# Reading a nanobody interface on a nuclear transport factor 2 family protein

## How the starting design sits

The starting design is a nanobody aimed at a nuclear transport factor 2 family protein from Actinomycetota, possibly a single domain of it. All structures and binding effects described here are computed by a model, and none is measured at the bench.

Starting nanobody: QVQLQESGGGLVQPGGSLRLSCAASGTNIRRNVVGWYRQAPGKERELVASIFGKRTINYAESVEGRFTISRDNVKNTLYLQMNSLKPEDTAMYYCRDFNTGSWGQGTQVTVSS

Target: MSLENVDLVKQVLDAYSRRDIEALRALHHADIELDWSASRGSLAAVYRGFEDCLRFYREYYETFESTVVVADCFIDTDDSVVVPNVAYQRGRDGIEVSARSTLVYTVHGGRVARVCLYQNEAAALKAVGLKE

Structure prediction before any mutation:
Amino acid sequence: MSLENVDLVKQVLDAYSRRDIEALRALHHADIELDWSASRGSLAAVYRGFEDCLRFYREYYETFESTVVVADCFIDTDDSVVVPNVAYQRGRDGIEVSARSTLVYTVHGGRVARVCLYQNEAAALKAVGLKE
Amino acid sequence: QVQLQESGGGLVQPGGSLRLSCAASGTNIRRNVVGWYRQAPGKERELVASIFGKRTINYAESVEGRFTISRDNVKNTLYLQMNSLKPEDTAMYYCRDFNTGSWGQGTQVTVSS
């Protein structure tokens, strides 16, 4: 069990919620892939490289006054951390929305190399070989 | 500076109740996502409940129907009412403000006969 991978992912979620760009840069590979293709929103796509990923994060920051991911737990595997979660956003007009998803973080060399969004936990667990 | 201080933990028999409190300062829990996590010995920390805005509440399946999260915006205090407690609820319980990343130091809940 790699506590280092879980701790890394916890730091990513914290830095995202604090909007700490320098921390986010330090926690991601320069070649990170962010696979948001399963999203139901307008930002559904695959983003490649940290600068592309950062533009994705900044889009949320410019749109919402509050952007928080609340993890249910952190399921550690060999090179991945599975995070069932609820994302909470408050728009600048005060409207509050939430969405459940499951994120899979792939970690290489102490940095996040890939993030993939799944609509449900079962799909994410199957993708990492924990459920058939 | 953000400070979260939990209280209300203790020893209780199965079927009993406890109410946890988390007094917050330096942050506005009314506008933030706040919640409770717990960690049993030898287990990963897990979400118990979270609250956002007036009515957006999420509970872990294992506590739904037994636990109630609430807050007092005047006192800036988060609560967890825990009813029908079971031995598997034994854990250290932590309050968290997700917008600031802040944690409390925890309060122990022990359910045993």
């Amino acid at each position: 069990m790699s506590l280092e991978n879980v701790d890394l992912v916890k730091q990513v979620l914290d830095a995202y919620s604090r909007r700490d760009i320098e921390a986010l840069r330090a926690l991601h590979h320069a070649d990170i892939e962010l696979d948001w293709s399963a999203s139901r929103g307008s930002l559904a796509a695959v983003y490649r490289g940290f600068e592309d990923c950062l533009r994705f994060y900044r889009e949320y920051y410019e749109t919402f006054e509050s952007t928080v991911v609340v993890a249910d737990c952190f399921i550690d595997t060999d090179d991945s951390v599975v995070v069932p979660n609820v994302a909470y956003q408050r728009g600048r007009d005060g409207i509050e929305v939430s969405a459940r998803s499951t994120l899979v973080y792939t970690v290489h060399g102490g940095r996040v190399a890939r993030v993939c969004l799944y609509q449900n936990e079962a799909a994410a667990l199957k993708a990492v070989g924990l459920k058939e | 500076q953000v400070q979260l201080q939990e209280s209300g933990g203790g020893l209780v028999q199965p079927g009993g109740s406890l109410r946890l409190s988390c007094a917050a300062s330096g942050t506005n829990i009314r506008r933030n996502v706040v919640g409770w996590y717990r960690q049993a010995p030898g287990k990963e920390r897990e979400l118990v409940a979270s609250i956002f805005g007036k009515r957006t509440i999420n509970y872990a399946e294992s506590v739904e129907g037994r636990f109630t999260i609430s807050r007092d915006n005047v006192k800036n205090t988060l609560y967890l009412q825990m009813n029908s407690l079971k031995p598997e609820d034994t854990a250290m319980y932590y309050c968290r403000d997700f917008n600031t990343g802040s944690w409390g130091q925890g309060t122990q809940v022990t359910v045993s006969s």

Numbering runs sequentially along each chain, without an antibody scheme.

The nanobody lies mainly across the target's strands. Val33 in CDR1 rests against target Val68 and Tyr88, while Phe98 in CDR3 covers target Val68 and Val70. In CDR2, Ser50, Phe52 and Thr56 gather around target Tyr88. Framework residues Tyr37 and Leu47 hydrogen-bond to the backbone of target Ala71 and Asp72, respectively. Binder Arg31 forms a salt bridge with target Glu65, and binder Arg96 forms another with Asp14 on a target helix.

Each mutant is made from, and compared with, the baseline, meaning the best design so far.

## CDR1, CDR3 and the flanks of the site

Problem: What happens when the binder takes Arg31 to Ala in CDR1, Asn58 to Asp in CDR2 and Gly101 to Leu in CDR3?

Solution: The mutant scores above the start, and all three mutations enter the baseline. Ala31 gives up the salt bridge to target Glu65, but keeps a backbone hydrogen bond to target Arg90 and no longer holds a positive charge beside it. Asp58 turns a hydrogen bond with target Arg100 into a salt bridge and meets target Val86, although it lies near the like-charged Asp72. Leu101 leans on the target's helical Asp14 and Arg18, where glycine had no lasting contact. Each could help, and their shares cannot be separated.

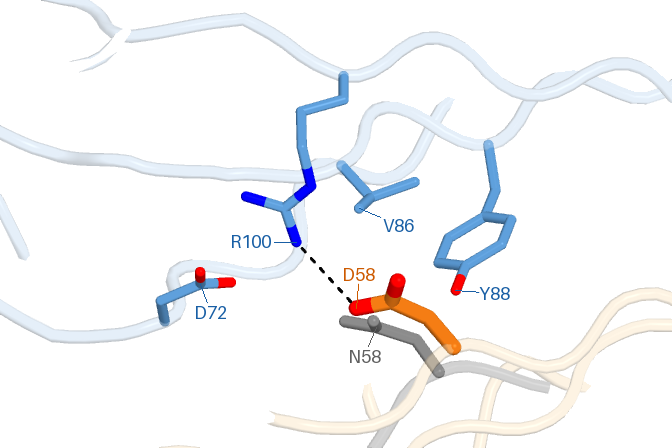
Asn58 to Asp near target Asp72, Val86, Tyr88 and Arg100, with the old side chain gray, the new one orange and target residues blue. These views use one predicted model apiece and draw its polar contacts as dashes; the text counts only contacts that most of the models share.

Problem: How does the design respond to Phe98 to Tyr in CDR3?

Solution: Binding is predicted to weaken greatly, so the binder keeps Phe98. Its ring lies on target Val68 and Val70, whereas the mutant cannot be placed reliably. Tyrosine adds only a hydroxyl, which probably fits poorly against valine side chains that offer no hydrogen-bond partner.

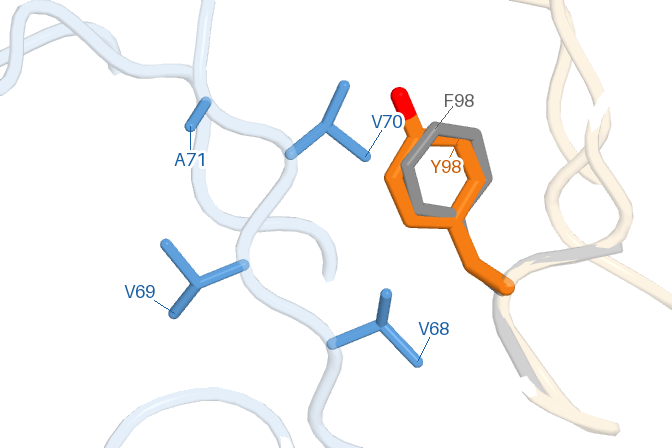
Phe98 to Tyr beside target Val68, Val69, Val70 and Ala71.

Problem: What follows from Leu101 to His in CDR3?

Solution: This mutant scores far below the baseline, and leucine stays. Histidine still lies against target Asp14 and Arg18, and even adds a hydrogen bond to Asp14, so the contacts do not explain the drop. Leucine may simply suit the carbon portions of those side chains better than a polar ring does.

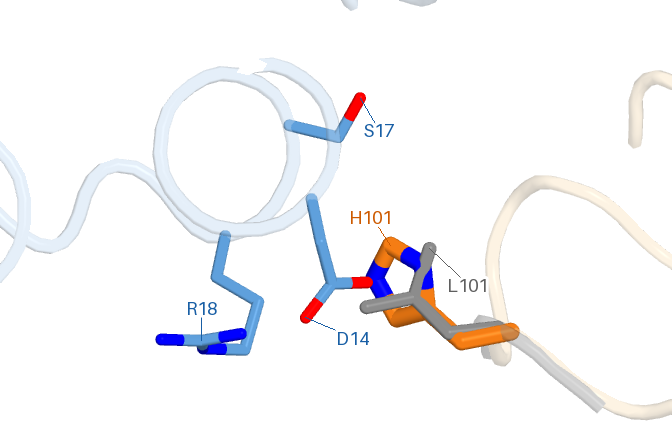
Leu101 to His with target Asp14, Ser17 and Arg18.

Problem: What is the effect of Val33 to Tyr in CDR1?

Solution: The modelled interaction gets much weaker, and the mutation is dropped. Valine nestles against target Val68 and Tyr88; with tyrosine, the model finds no dependable arrangement. A large ring plausibly overfills a space suited to a compact side chain.

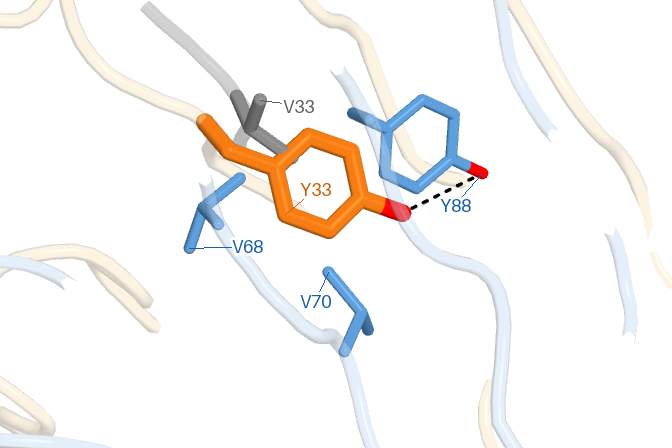
Val33 to Tyr among target Val68, Val70 and Tyr88.

Problem: How does the binder fare with Phe98 to Ile?

Solution: It scores well below the baseline, which stands. The phenylalanine contact with target Val68 and Val70 gives way to an uncertain pose. Isoleucine is also hydrophobic, so this patch appears to need the reach or flat shape of the ring as well.

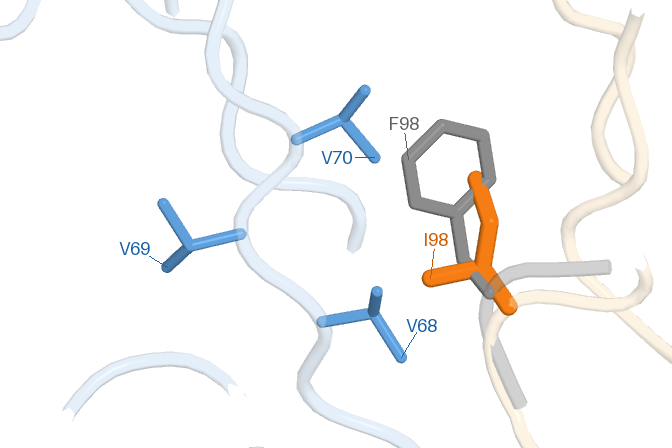
Phe98 to Ile next to target Val68, Val69 and Val70.

Problem: What does Asn99 to Pro do in CDR3?

Solution: It is predicted to weaken binding and is not kept. Asn99, hydrogen-bonded to target Ser66 at the start, only grazes Ser66 and Val68 in this baseline. Proline brushes target Arg18 instead. Such light contacts explain little, though proline's rigid backbone may disturb the loop next to binder Phe98.

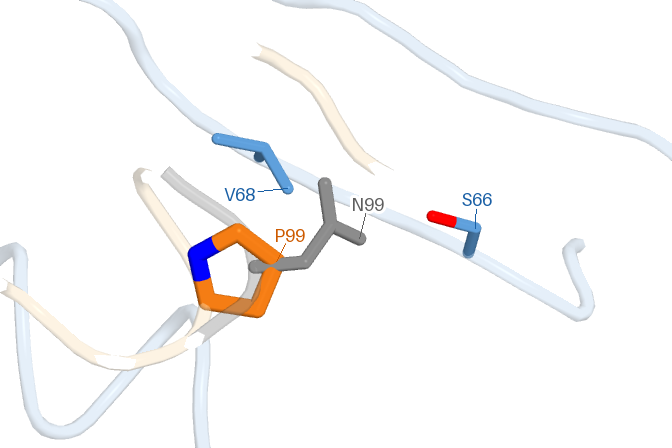
Asn99 to Pro near target Ser66 and Val68.

Problem: What comes of combining Thr56 to Asp in CDR2 with Phe98 to Leu and Asn99 to Leu in CDR3?

Solution: The combination scores far below the baseline and is set aside. It yields no trustworthy pose. The mutations replace the threonine resting on target Tyr88, the ring over target Val68 and Val70, and the asparagine near target Ser66. Losing the ring is a reasonable suspect, but no mutation is isolated.

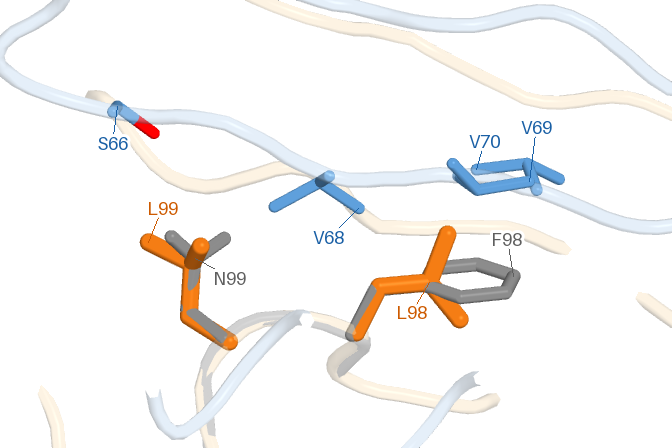
Phe98 to Leu and Asn99 to Leu, laid onto the earlier design's pose, with target Ser66, Val68, Val69 and Val70.

## CDR2 and the surface around target Tyr88

Problem: How does Ile57 to Trp in CDR2 compare?

Solution: The modelled interaction gets stronger, and Trp57 joins the baseline. Isoleucine had no persistent contact, and tryptophan only skims target Tyr88. However, binder Ser50 now also presses against that tyrosine. The benefit may therefore be indirect, with the larger residue helping to seat CDR2.

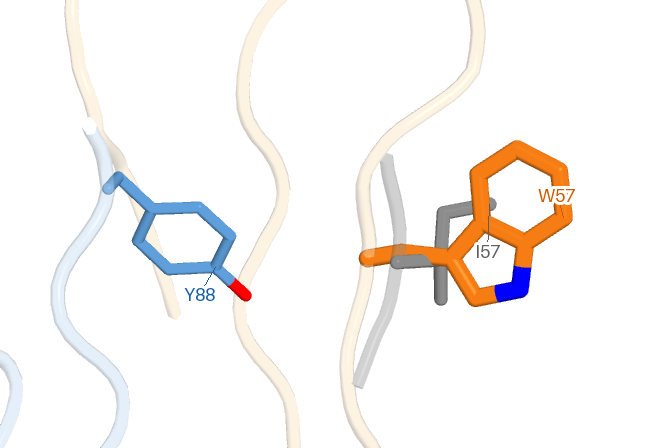
Ile57 to Trp beside target Tyr88.

Problem: What happens with Val33 to Gly in CDR1, together with Asn99 to Arg and Leu101 to Gln in CDR3?

Solution: Predicted binding weakens sharply, and none is retained. The mutant's placement is unresolved. Glycine removes the side chain that met target Val68 and Tyr88, arginine puts bulk and charge where asparagine skimmed target Ser66, and glutamine makes the contact with the target helix polar. Any of these could contribute.

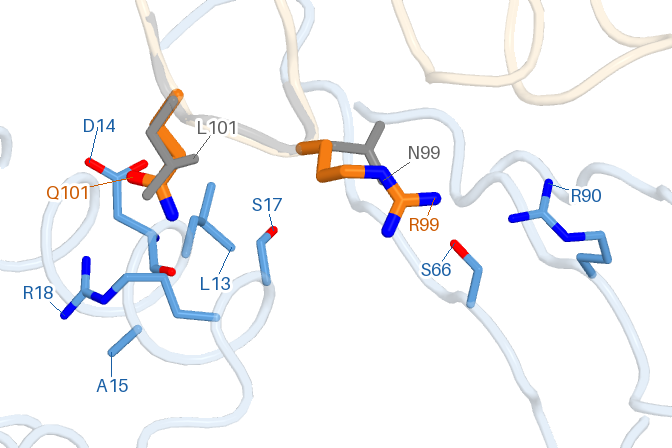
Leu101 to Gln and Asn99 to Arg, laid onto the earlier design's pose, with target residues including Asp14, Ser17, Arg18, Ser66 and Arg90.

Problem: What is the result of Phe52 to Tyr in CDR2?

Solution: The mutant falls far below the baseline in score, so Phe52 remains. Phenylalanine lies against target Tyr88, Gln89, Arg90 and Glu96, while the tyrosine version has no reliable pose. Despite those polar neighbours, there may be no room for a hydroxyl at the ring's tip.

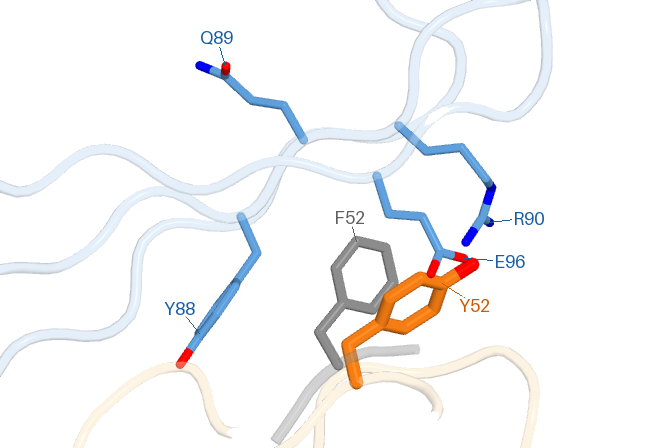
Phe52 to Tyr, laid onto the earlier design's pose, with target Tyr88, Gln89, Arg90 and Glu96.

Problem: What does Thr56 to Leu do in CDR2?

Solution: It is predicted to strengthen binding and becomes part of the baseline. In the preceding baseline, threonine touches target Tyr88 and Ser98. Leucine keeps those contacts and extends to target Glu96 and Val97. A longer nonpolar side chain seems to cover this stretch of strand more fully.

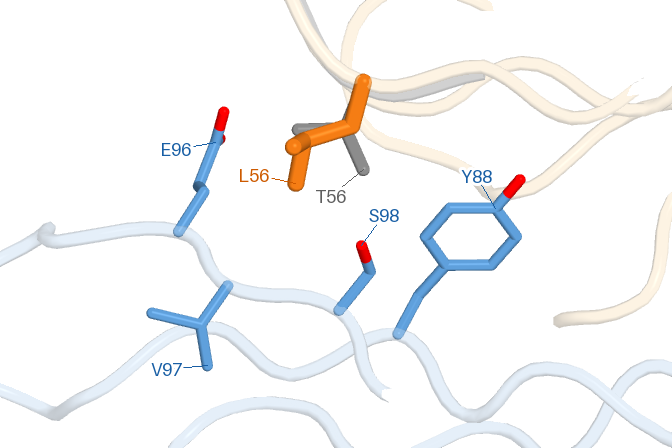
Thr56 to Leu against target Tyr88, Glu96, Val97 and Ser98.

Problem: And what about Leu56 to Asp at the same binder position?

Solution: The modelled interaction becomes far weaker, so leucine is kept. Aspartate still meets target Tyr88, but loses the packing along Glu96, Val97 and Ser98 and brings a negative charge close to Glu96. Reduced coverage and repulsion probably both matter.

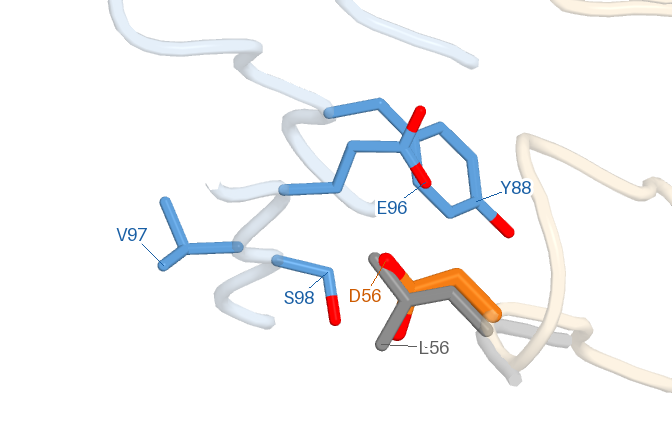
Leu56 to Asp with target Tyr88, Glu96, Val97 and Ser98.

Problem: How do Lys54 to Asn and Trp57 to Phe in CDR2, plus Phe98 to Tyr in CDR3, affect the design?

Solution: Together they score far below the baseline and are discarded. The contacts hardly change and do not explain this: binder position 54 still grazes target Glu96, position 57 still skims target Tyr88, and Tyr98 lies on target Val68 and Val70. Phe98 to Tyr alone was very unfavorable earlier, making it a suspect without clearing the other two.

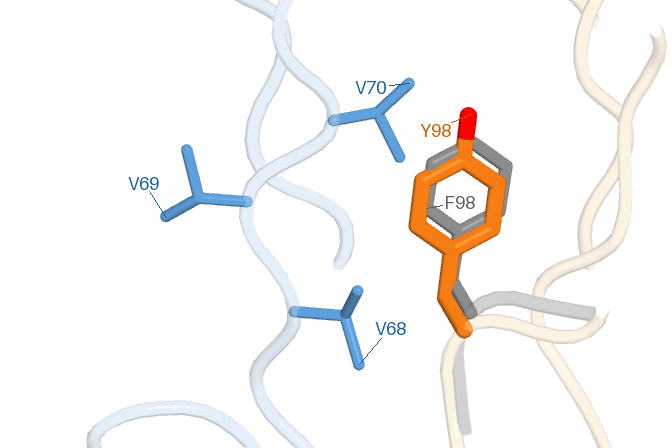
Phe98 to Tyr with target Val68, Val69 and Val70.

Problem: What follows from Ile51 to Phe in CDR2?

Solution: A large weakening of binding is predicted, and Ile51 stays. Isoleucine has only a glancing contact with target Tyr88, yet the mutant cannot be positioned with confidence. That contact is too light to account for the loss. The ring might disrupt the nanobody's own packing beneath CDR2.

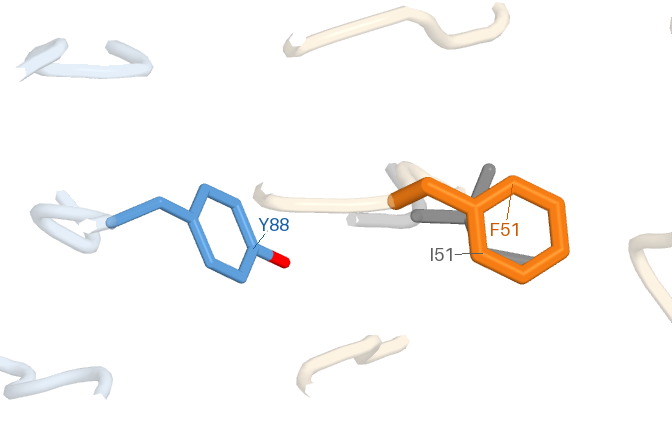
Ile51 to Phe, laid onto the earlier design's pose, near target Tyr88.

## The target's valine patch and neighbouring strands

Problem: What is the effect of Phe98 to Ser in CDR3?

Solution: The modelled interaction weakens severely, leaving the baseline in place. Where the ring covered target Val68 and Val70, serine only brushes them and target Ser17. Binder Tyr37 also loses its hydrogen bond to the backbone of target Ala71, suggesting that the ring helps hold the neighbouring framework against the target.

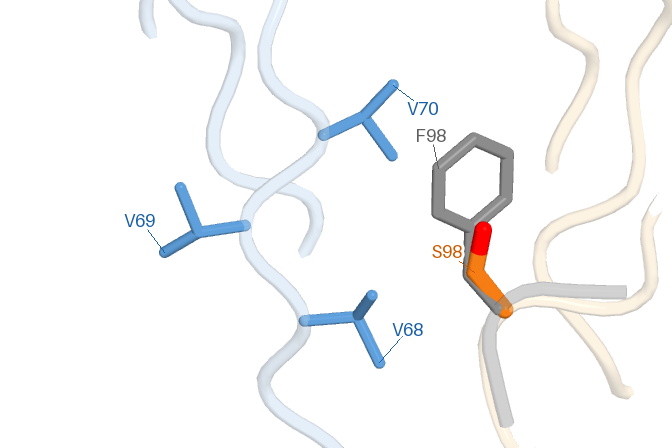
Phe98 to Ser beside target Val68, Val69 and Val70.

Problem: How does Leu56 to Gly in CDR2 turn out?

Solution: It scores below the baseline and is not adopted. Leucine's coverage of target Tyr88, Glu96, Val97 and Ser98 shrinks to a faint contact with Tyr88. The loss is milder than with aspartate, which fits the idea that missing packing is costly and a repelling charge costs more.

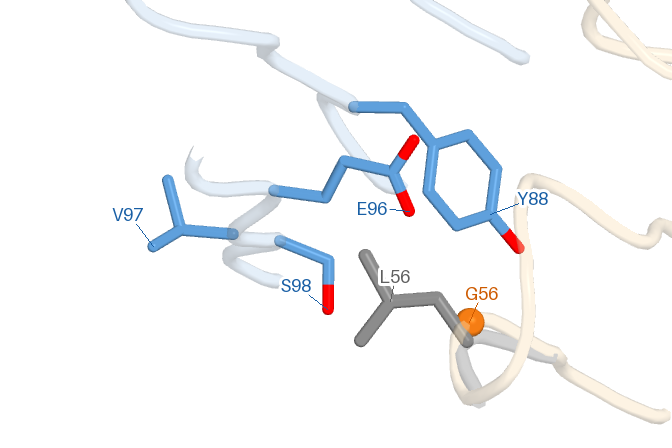
Leu56 to Gly with target Tyr88, Glu96, Val97 and Ser98.

Problem: What results from Ala31 to Thr in CDR1, Phe52 to Leu in CDR2 and Phe98 to Ile in CDR3?

Solution: The mutant scores far below the baseline, which is unchanged. No credible pose emerges. Binder Ala31 bonded to target Arg90 through backbone, Phe52 lay against target Tyr88 and its neighbours, and Phe98 covered the valine patch. Phe98 to Ile was already very costly alone, so this says little about the other mutations.

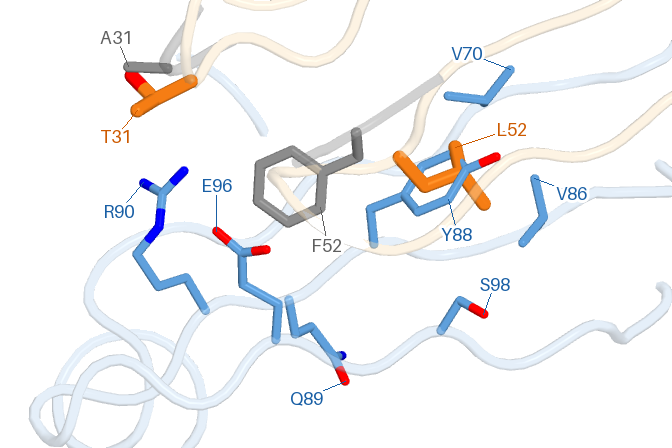
Phe52 to Leu and Ala31 to Thr, laid onto the earlier design's pose, with target residues including Tyr88, Gln89, Arg90 and Glu96.

## What this target wants

The best design carries Arg31 to Ala, Thr56 to Leu, Ile57 to Trp, Asn58 to Asp and Gly101 to Leu. It scores far above the start, and its predicted interface is confident.

Final nanobody: QVQLQESGGGLVQPGGSLRLSCAASGTNIRANVVGWYRQAPGKERELVASIFGKRLWDYAESVEGRFTISRDNVKNTLYLQMNSLKPEDTAMYYCRDFNTLSWGQGTQVTVSS

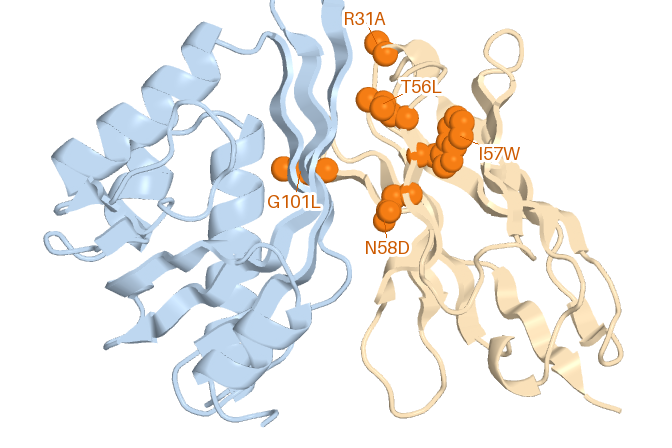
The whole final complex, with the target pale blue, the binder pale orange and side chains that differ from the start as orange spheres.

The predictions favor closely fitted nonpolar side chains over the target's strands. Binder Phe98 covers target Val68 and Val70, and every mutant replacing it scores far lower. Around target Tyr88, they favor compact Val33, Phe52 and the reach of Leu56, with Ser50 supplying a hydrogen bond and Trp57 perhaps helping indirectly.

At the edges, the favored design pairs binder Asp58 with target Arg100 and binder Arg96 with target Asp14, sets Leu101 against the helix, and keeps Ala31's backbone bond to target Arg90. Ala31, Asp58 and Leu101 arrived together, so their individual gains are unknown. Framework Tyr37 and Leu47 keep their bonds to the target backbone, though neither was varied.

On the binder, the predictions argue against hydroxyls on the rings at 52 and 98, smaller residues at 98, aromatic bulk at 33 or 51, proline at 99 and histidine at 101. At binder position 56, they disfavor removing the side chain and, more strongly, placing a negative charge beside target Glu96.